Side-chain replacements in a minibinder against bis(5'-nucleosyl)-tetraphosphatase

The target was the asymmetrical bis(5'-nucleosyl)-tetraphosphatase from Mycoplasmatota.

Target sequence: MKQEYSCGAIVFKIINDELNVLLVEQTLNHWGFPKGHMEKNETKQQTAIREVKEETNIDIKLIDGFEEMNTYSPLPKTMKDVTYFVAYPTSFELIKQDSEIKVVSWYPIKKARDLITYESNKEILDKALNFYMDNLKKIKPLII

Starting sequence of the 94-residue minibinder: MSVEEEIERRAKVADAKISAVIGKPLRAVKAAFERTVREASAGKSEEKKAEIKAELAFIFASAHDELLNLRKAARRKARRRIEAEERGEEPEEQ

The two are predicted to dock like this:
Amino acid sequence: MKQEYSCGAIVFKIINDELNVLLVEQTLNHWGFPKGHMEKNETKQQTAIREVKEETNIDIKLIDGFEEMNTYSPLPKTMKDVTYFVAYPTSFELIKQDSEIKVVSWYPIKKARDLITYESNKEILDKALNFYMDNLKKIKPLII
Amino acid sequence: MSVEEEIERRAKVADAKISAVIGKPLRAVKAAFERTVREASAGKSEEKKAEIKAELAFIFASAHDELLNLRKAARRKARRRIEAEERGEEPEEQ
């Protein structure tokens, strides 16, 4: 049994008084949150921050208290855990990492939910949104 | 040219070389996915075609993601080595 670990972040930003979330589209046309494999000697939090930076060029701050994991078996004898945190950006220049990422952009929540390929990630978005809204007063002054 | 500029120049060269090596299997996975979807969905309704594509995408996306992560790891390692060399230091292990 092979075990793989990835981490990413659900990054929220208010644009023109509307809440947006950061999405990426991969070359096989699946949409989701920025994420990638853990490196040796990294925590899950460090992985999420690094992968968001690598895929989108955005620096982020994680909001304590949210950690959601999807576990699935994409191939026989392989288990894959993907852990997501909630974050807000501390820098704002989006740069698509390379040719294998087709889109990196902010989307309003309703549109983002429609774009996301996998139902489990739509469910995680719903949970992340509830968490973010519950904590909005604490983080609103930190969002530009 | 500053040390930072030389690091970036060398990193771009290393990135191009790594992408040339890993680009072939990435393209092969994409081509195999497209061919398999086309063959498996031939003659089906549009609804059935979409189901078949989604099922196959789940499998092929795993292989594609592994290659992307290998490329990212190789780029990180090359960059750390370049940085250490330009600064006259020992490379960090990662």

All structures and effects on binding described here were predicted by a model, and none was measured in the laboratory.

The first variant carried Lys30Asp, in helix 1 of the binder, and was far less likely to bind, by the model. Lysine had rested against Thr27 and Leu28 in a target loop, whereas with aspartate the model could not settle on a reliable arrangement. A short, negative side chain may both fall short of that loop and be repelled by the target's nearby Glu100. The starting design remained the current lead.

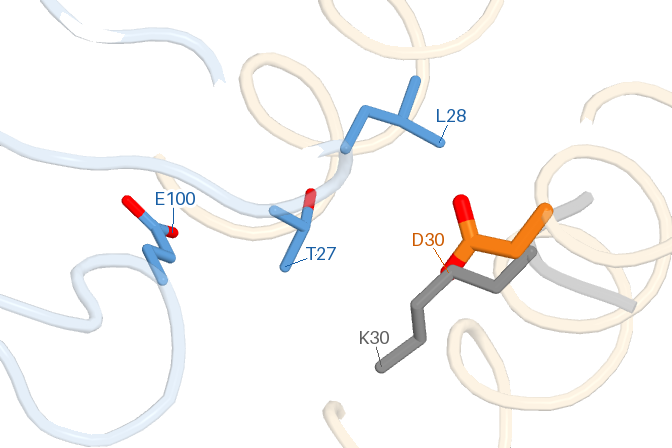
Lys30Asp beside target Thr27, Leu28 and Glu100, with the old side chain in gray, the new one in orange and target residues in blue. Throughout, dashed lines are the polar contacts of just the one model drawn; only those that persist from model to model count as bonds in the text.

Glu66Asp, in helix 2, was predicted to stabilize the complex and became the current lead. Like glutamate, aspartate lay near the similarly charged Glu4 of the target, but it also formed a salt bridge with target Lys80. Binder Ser62 gained hydrogen bonding to that lysine, partly through backbone, and binder Ile59 met target Leu75. The shorter acid probably let this stretch of helix sit more snugly.

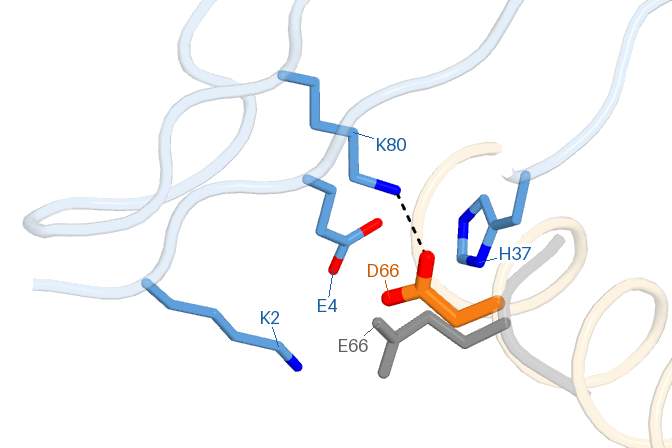
Glu66Asp with target Lys2, Glu4, His37 and Lys80.

Further along helix 2, Arg71Met made binding less likely in the model and was not kept. Arginine's salt bridge to target Asp98 gave way to simple contact between methionine and target Glu100, while binder Lys72 came to touch target Gln97. Packing appeared to be a poor substitute for positive charge beside this acidic loop.

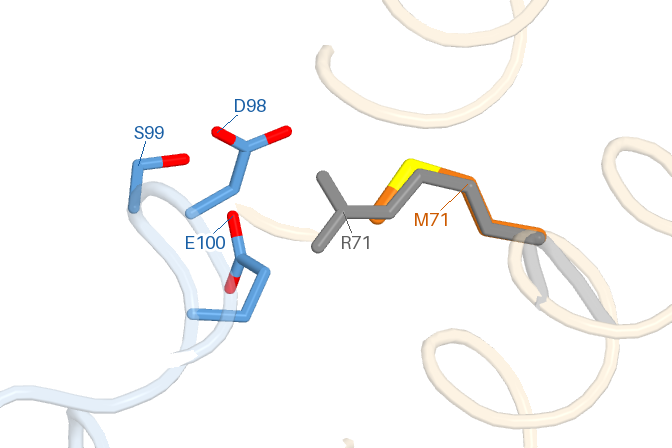
Arg71Met with target Asp98, Ser99 and Glu100.

With Ala57Leu, earlier in the same helix, the design was more likely to bind, by the model. Alanine had only grazed target Tyr118, whereas leucine lay against target Leu28 and His30, and binder Arg71 gained contact with target Glu100. The larger hydrophobic side chain presumably filled space that a methyl group had left open. Leu57 joined Asp66 in the current lead.

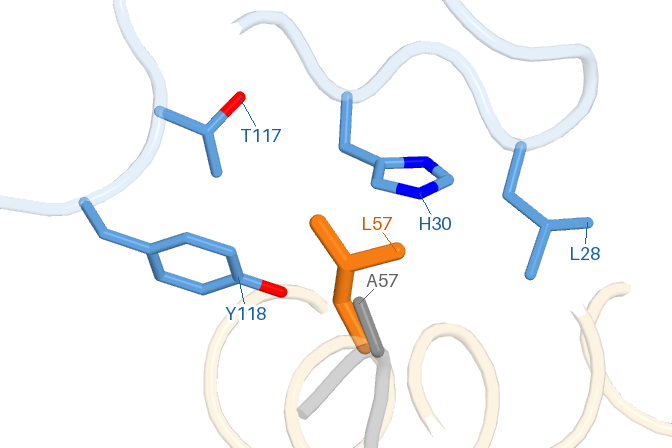
Ala57Leu among target Leu28, His30, Thr117 and Tyr118.

The helix 2 replacement Asn69Leu was predicted to destabilize the complex severely and was discarded. Asparagine had lain against target His37 and hydrogen-bonded to its backbone and side chain. Leucine, similar in size but nonpolar, kept only the packing, and the salt bridge from binder Asp65 to target Lys35 also disappeared. This suggested that the site depended on the polar amide as well as on shape.

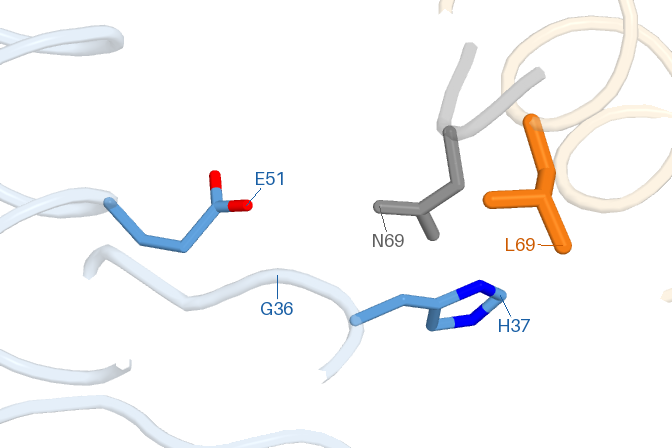
Asn69Leu with target Gly36, His37 and Glu51.

His64Met, also in helix 2, left the predicted stability of the complex about the same, and the current lead stood. Methionine preserved histidine's contact with target Leu28 but gave up its hydrogen bond to target Thr27. Either that bond contributed little, or a more hydrophobic neighbor for the leucine made up for it.

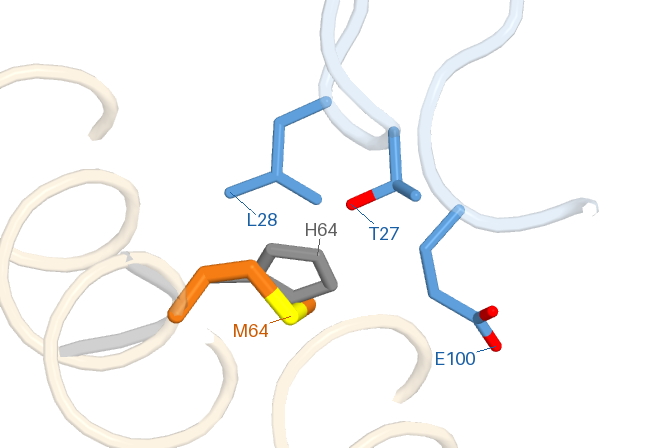
His64Met beside target Thr27, Leu28 and Glu100.

A variant bearing Phe58Arg in helix 2 was about as likely to bind as the current lead, by the model, and was not adopted. The phenyl ring had covered target Tyr72, Ser73 and Pro74, while arginine merely brushed Pro74 and Tyr118. Binder Asn69 also lost a hydrogen bond to target His37, and binder Arg71 its contact with target Glu100. The contacts did not explain why these losses were tolerated.

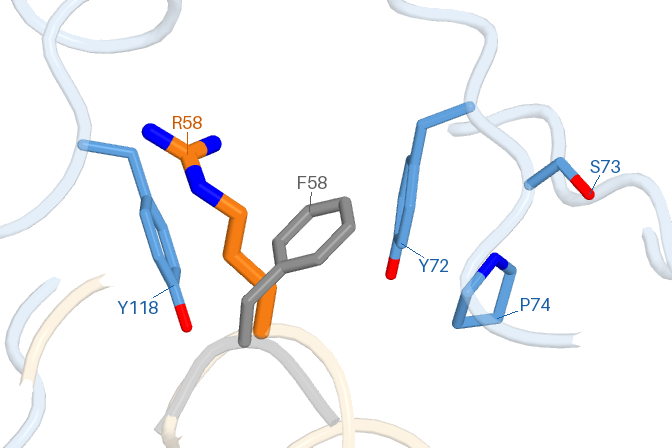
Phe58Arg with target Tyr72, Ser73, Pro74 and Tyr118.

Asp66Glu, which restored the binder's starting residue, was predicted to destabilize the complex, so aspartate stayed. This time glutamate, still near target Glu4, held the salt bridge to Lys80 and added a hydrogen bond to His37, while binder Asp65 bonded to target Gln26. However, binder Phe58 parted from target Ser73 and Pro74, and the backbone hydrogen bond between binder Ser62 and target Lys80 was lost. The advantage of aspartate thus seemed to lie in how the neighboring helix was seated, more than in the bridge itself.

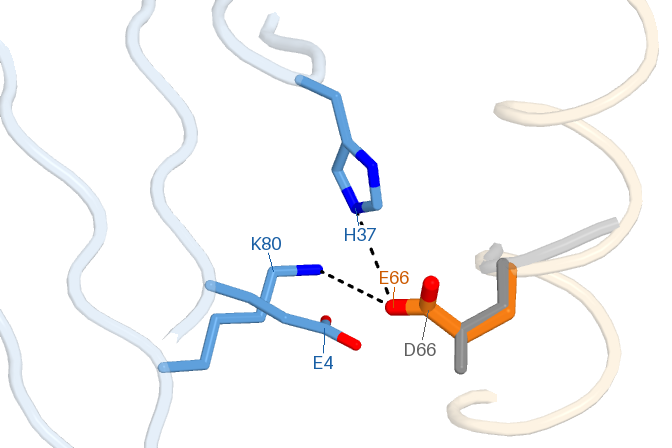
Asp66Glu with target Glu4, His37 and Lys80.

Back in helix 1, Lys30Arg made no appreciable difference to the modelled likelihood of binding, and lysine was retained. Arginine stayed against target Leu28 but no longer touched Thr27. Set beside the aspartate variant, this implied that length, positive charge or both mattered more here than reaching the threonine.

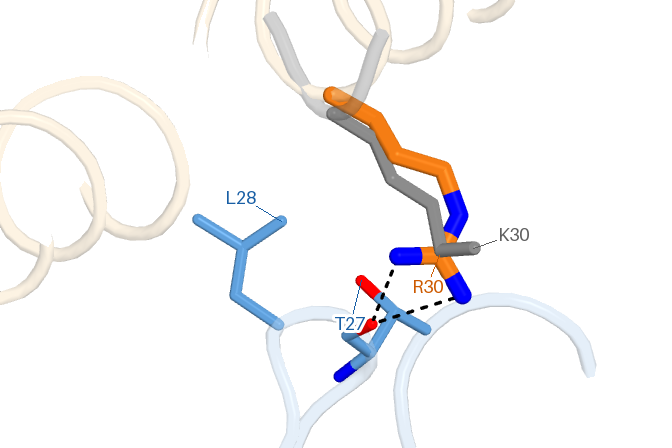
Lys30Arg beside target Thr27 and Leu28.

The model predicted that Arg71Lys would stabilize the complex. Arginine had paired with target Asp98 while only leaning on Glu100, whereas lysine formed salt bridges with each, and binder His64 gained contact with target Glu100. Together with the methionine result, this suggested that the acidic loop favored a positive charge placed where its carboxylates could share it. The current lead now carried Leu57, Asp66 and Lys71.

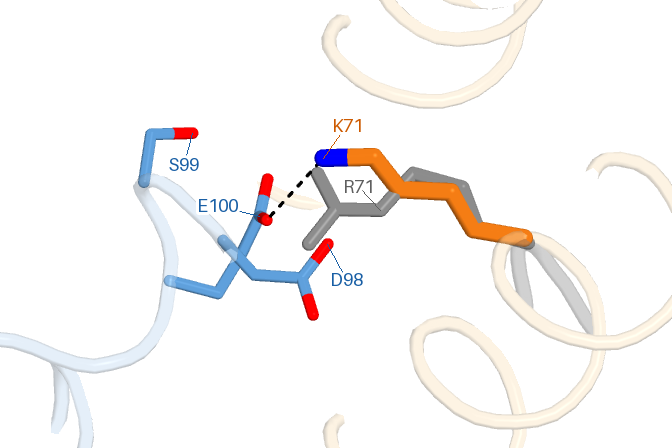
Arg71Lys with target Asp98, Ser99 and Glu100.

Asp65His, in the middle of helix 2, left the design much less likely to bind, by the model, and was dropped. Aspartate had made a hydrogen bond to target His30 and a salt bridge to target Lys35. Histidine simply rested against the lysine, and binder Lys71 lost its bridge to target Glu100. A bulkier, largely neutral ring could not supply the negative charge and may also have displaced nearby parts of the interface.

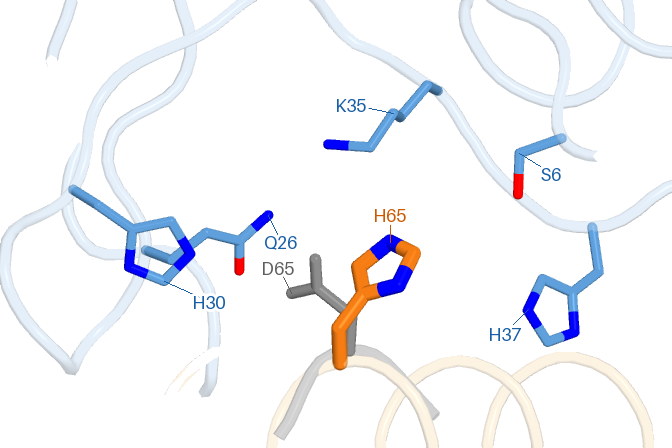
Asp65His among target Ser6, Gln26, His30, Lys35 and His37.

Destabilization of the complex was predicted for Lys72Asn, later in helix 2, and the current lead was kept. Lysine had formed salt bridges with Glu51 and Glu55 on a target helix, while asparagine hydrogen-bonded to target Gln97 instead. The short, neutral amide apparently lacked the reach and charge that those glutamates favored.

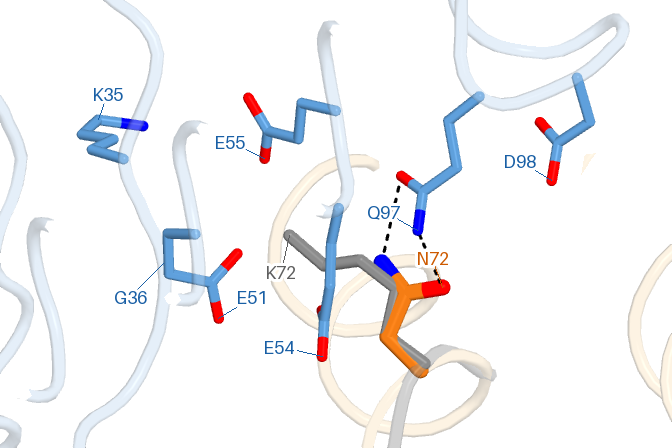
Lys72Asn with target Lys35, Gly36, Glu51, Glu54, Glu55, Gln97 and Asp98.

Asn69Gln lowered the modelled likelihood of binding and was not carried forward. Glutamine touched target Gly36 and His37 and kept the hydrogen bond to the histidine's backbone, but lost the one to its side chain. The extra methylene probably moved the amide out of register. Partial retention of the bonding was consistent with a milder penalty than leucine had incurred.

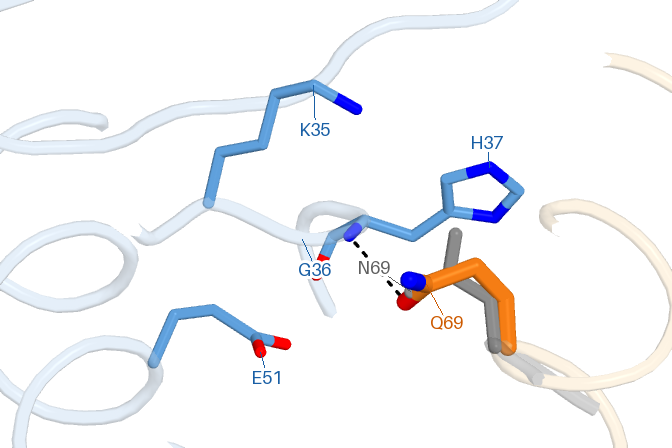
Asn69Gln with target Lys35, Gly36, His37 and Glu51.

Toward the far end of helix 2, Arg76Tyr was predicted to destabilize the complex greatly and was set aside. Despite lying near the positive Arg50 of the target, arginine had formed salt bridges with target Glu39, Glu51 and Glu54. Tyrosine only lay against Glu39 and Arg50, and binder Arg80 lost its own bridge to target Glu39. Attraction to this acidic cluster seemed to outweigh any repulsion between the arginines.

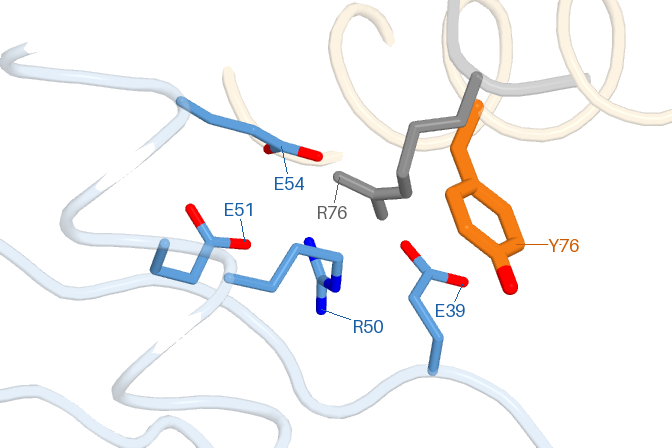
Arg76Tyr among target Glu39, Arg50, Glu51 and Glu54.

Phe58Leu was predicted neither to stabilize nor to destabilize the complex appreciably, and phenylalanine remained. Leucine gave up the ring's contacts with target Tyr72, Ser73 and Pro74 and scarcely reached Tyr118, while binder His64 shifted from target Glu100 to Gln26. Since arginine had also been tolerated, the aromatic packing probably contributed less than its appearance suggested.

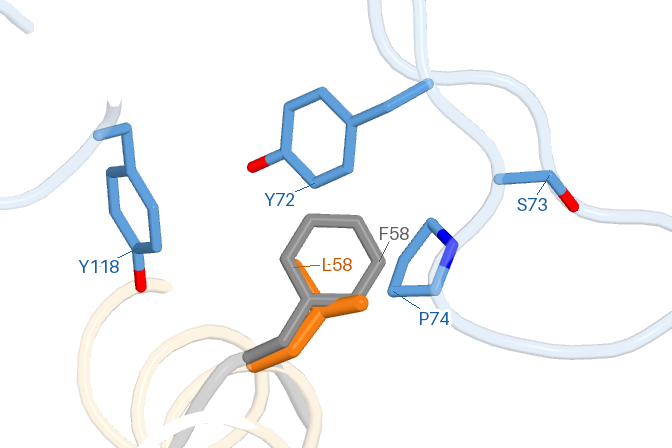
Phe58Leu with target Tyr72, Ser73, Pro74 and Tyr118.

By the model, the His64Gln variant was roughly as likely to bind as the current lead, which it did not replace. Glutamine reproduced the hydrogen bond to target Thr27 and the contact with Leu28, though not that with Glu100. Binder Lys30 gained a hydrogen bond to the backbone of target Thr27, and binder Asp65 switched its hydrogen bond from target His30 to Gln26. As with methionine, a side chain able to meet the target leucine appeared sufficient.

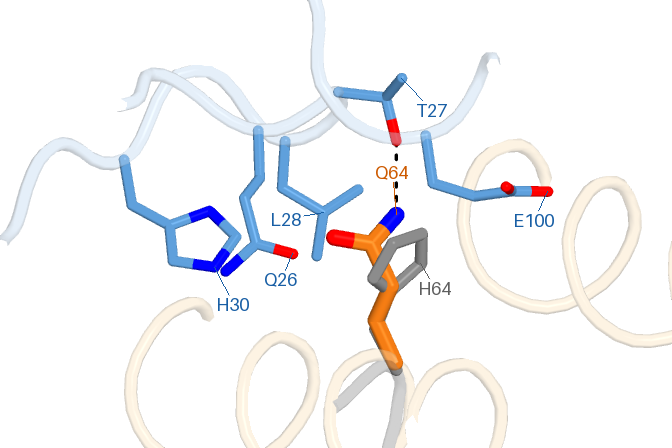
His64Gln beside target Gln26, Thr27, Leu28, His30 and Glu100.

The replacement Asp65Ala was predicted to destabilize the complex and was not retained. Alanine made no lasting contact with the target, forfeiting aspartate's bonds to His30 and Lys35. Binder Lys71 again lost its bridge to target Glu100, although binder His64 gained a hydrogen bond there. The penalty was smaller than with histidine, suggesting that removing the carboxylate was costly and adding ill-fitting bulk more so.

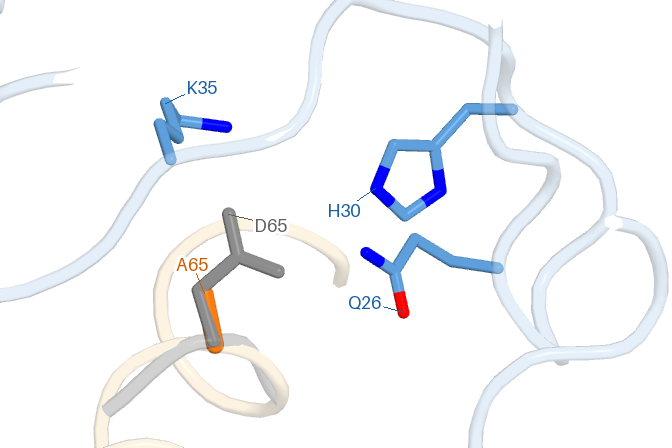
Asp65Ala with target Gln26, His30 and Lys35.

Lys72Met gave a design that was less likely to bind, by the model, and the current lead was unchanged. Methionine settled against target Gln97 in place of lysine's bridges to Glu51 and Glu55, and binder His64 lost its hydrogen bond to target Thr27 and its contact with Glu100. Because methionine approaches lysine in length, the missing charge was the likeliest cause of both this result and the one with asparagine.

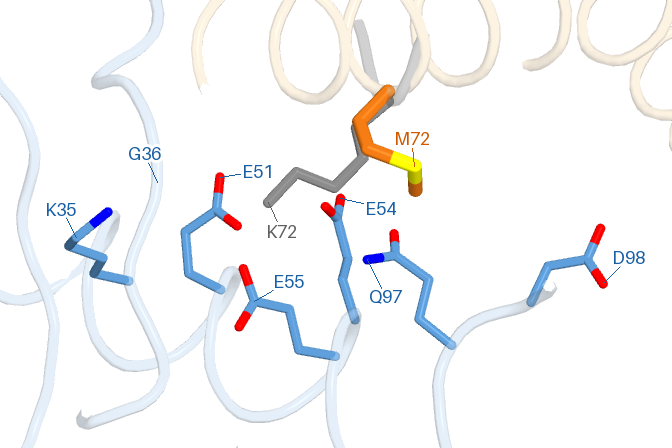
Lys72Met with target Lys35, Gly36, Glu51, Glu54, Glu55, Gln97 and Asp98.

The best design overall combined Ala57Leu, Glu66Asp and Arg71Lys. By the model, it was far more likely to bind than the starting design, and its interface was predicted with confidence.

Final sequence: MSVEEEIERRAKVADAKISAVIGKPLRAVKAAFERTVREASAGKSEEKKAEIKAELLFIFASAHDDLLNLKKAARRKARRRIEAEERGEEPEEQ

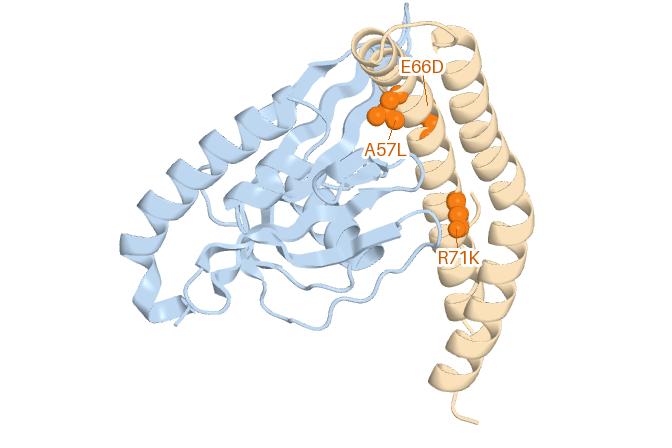
The whole final complex, with the target in pale blue, the binder in pale orange and the side chains that differ from the start as orange spheres.

Taken together, the predictions favored a binder whose second helix presented positive charges to the target's acidic patches: Lys71 to Asp98 and Glu100, Lys72 to Glu51 and Glu55, and Arg76 to Glu39, Glu51 and Glu54. Near the middle of that helix they favored short, polar side chains, with Asp65 facing target His30 and Lys35, Asp66 facing target Lys80, and Asn69 bonded to target His37. Leucine was preferred to alanine at binder position 57, against target Leu28 and His30, and either lysine or arginine served at position 30.

Binder positions 58 and 64 were permissive, accepting every replacement tried without clear predicted gain or loss. The changes to avoid, according to the model, were neutral residues at binder positions 65, 71, 72 and 76, aspartate at position 30, a nonpolar side chain at position 69, and lengthening of the side chain at position 66 or 69, even when its functional group was preserved.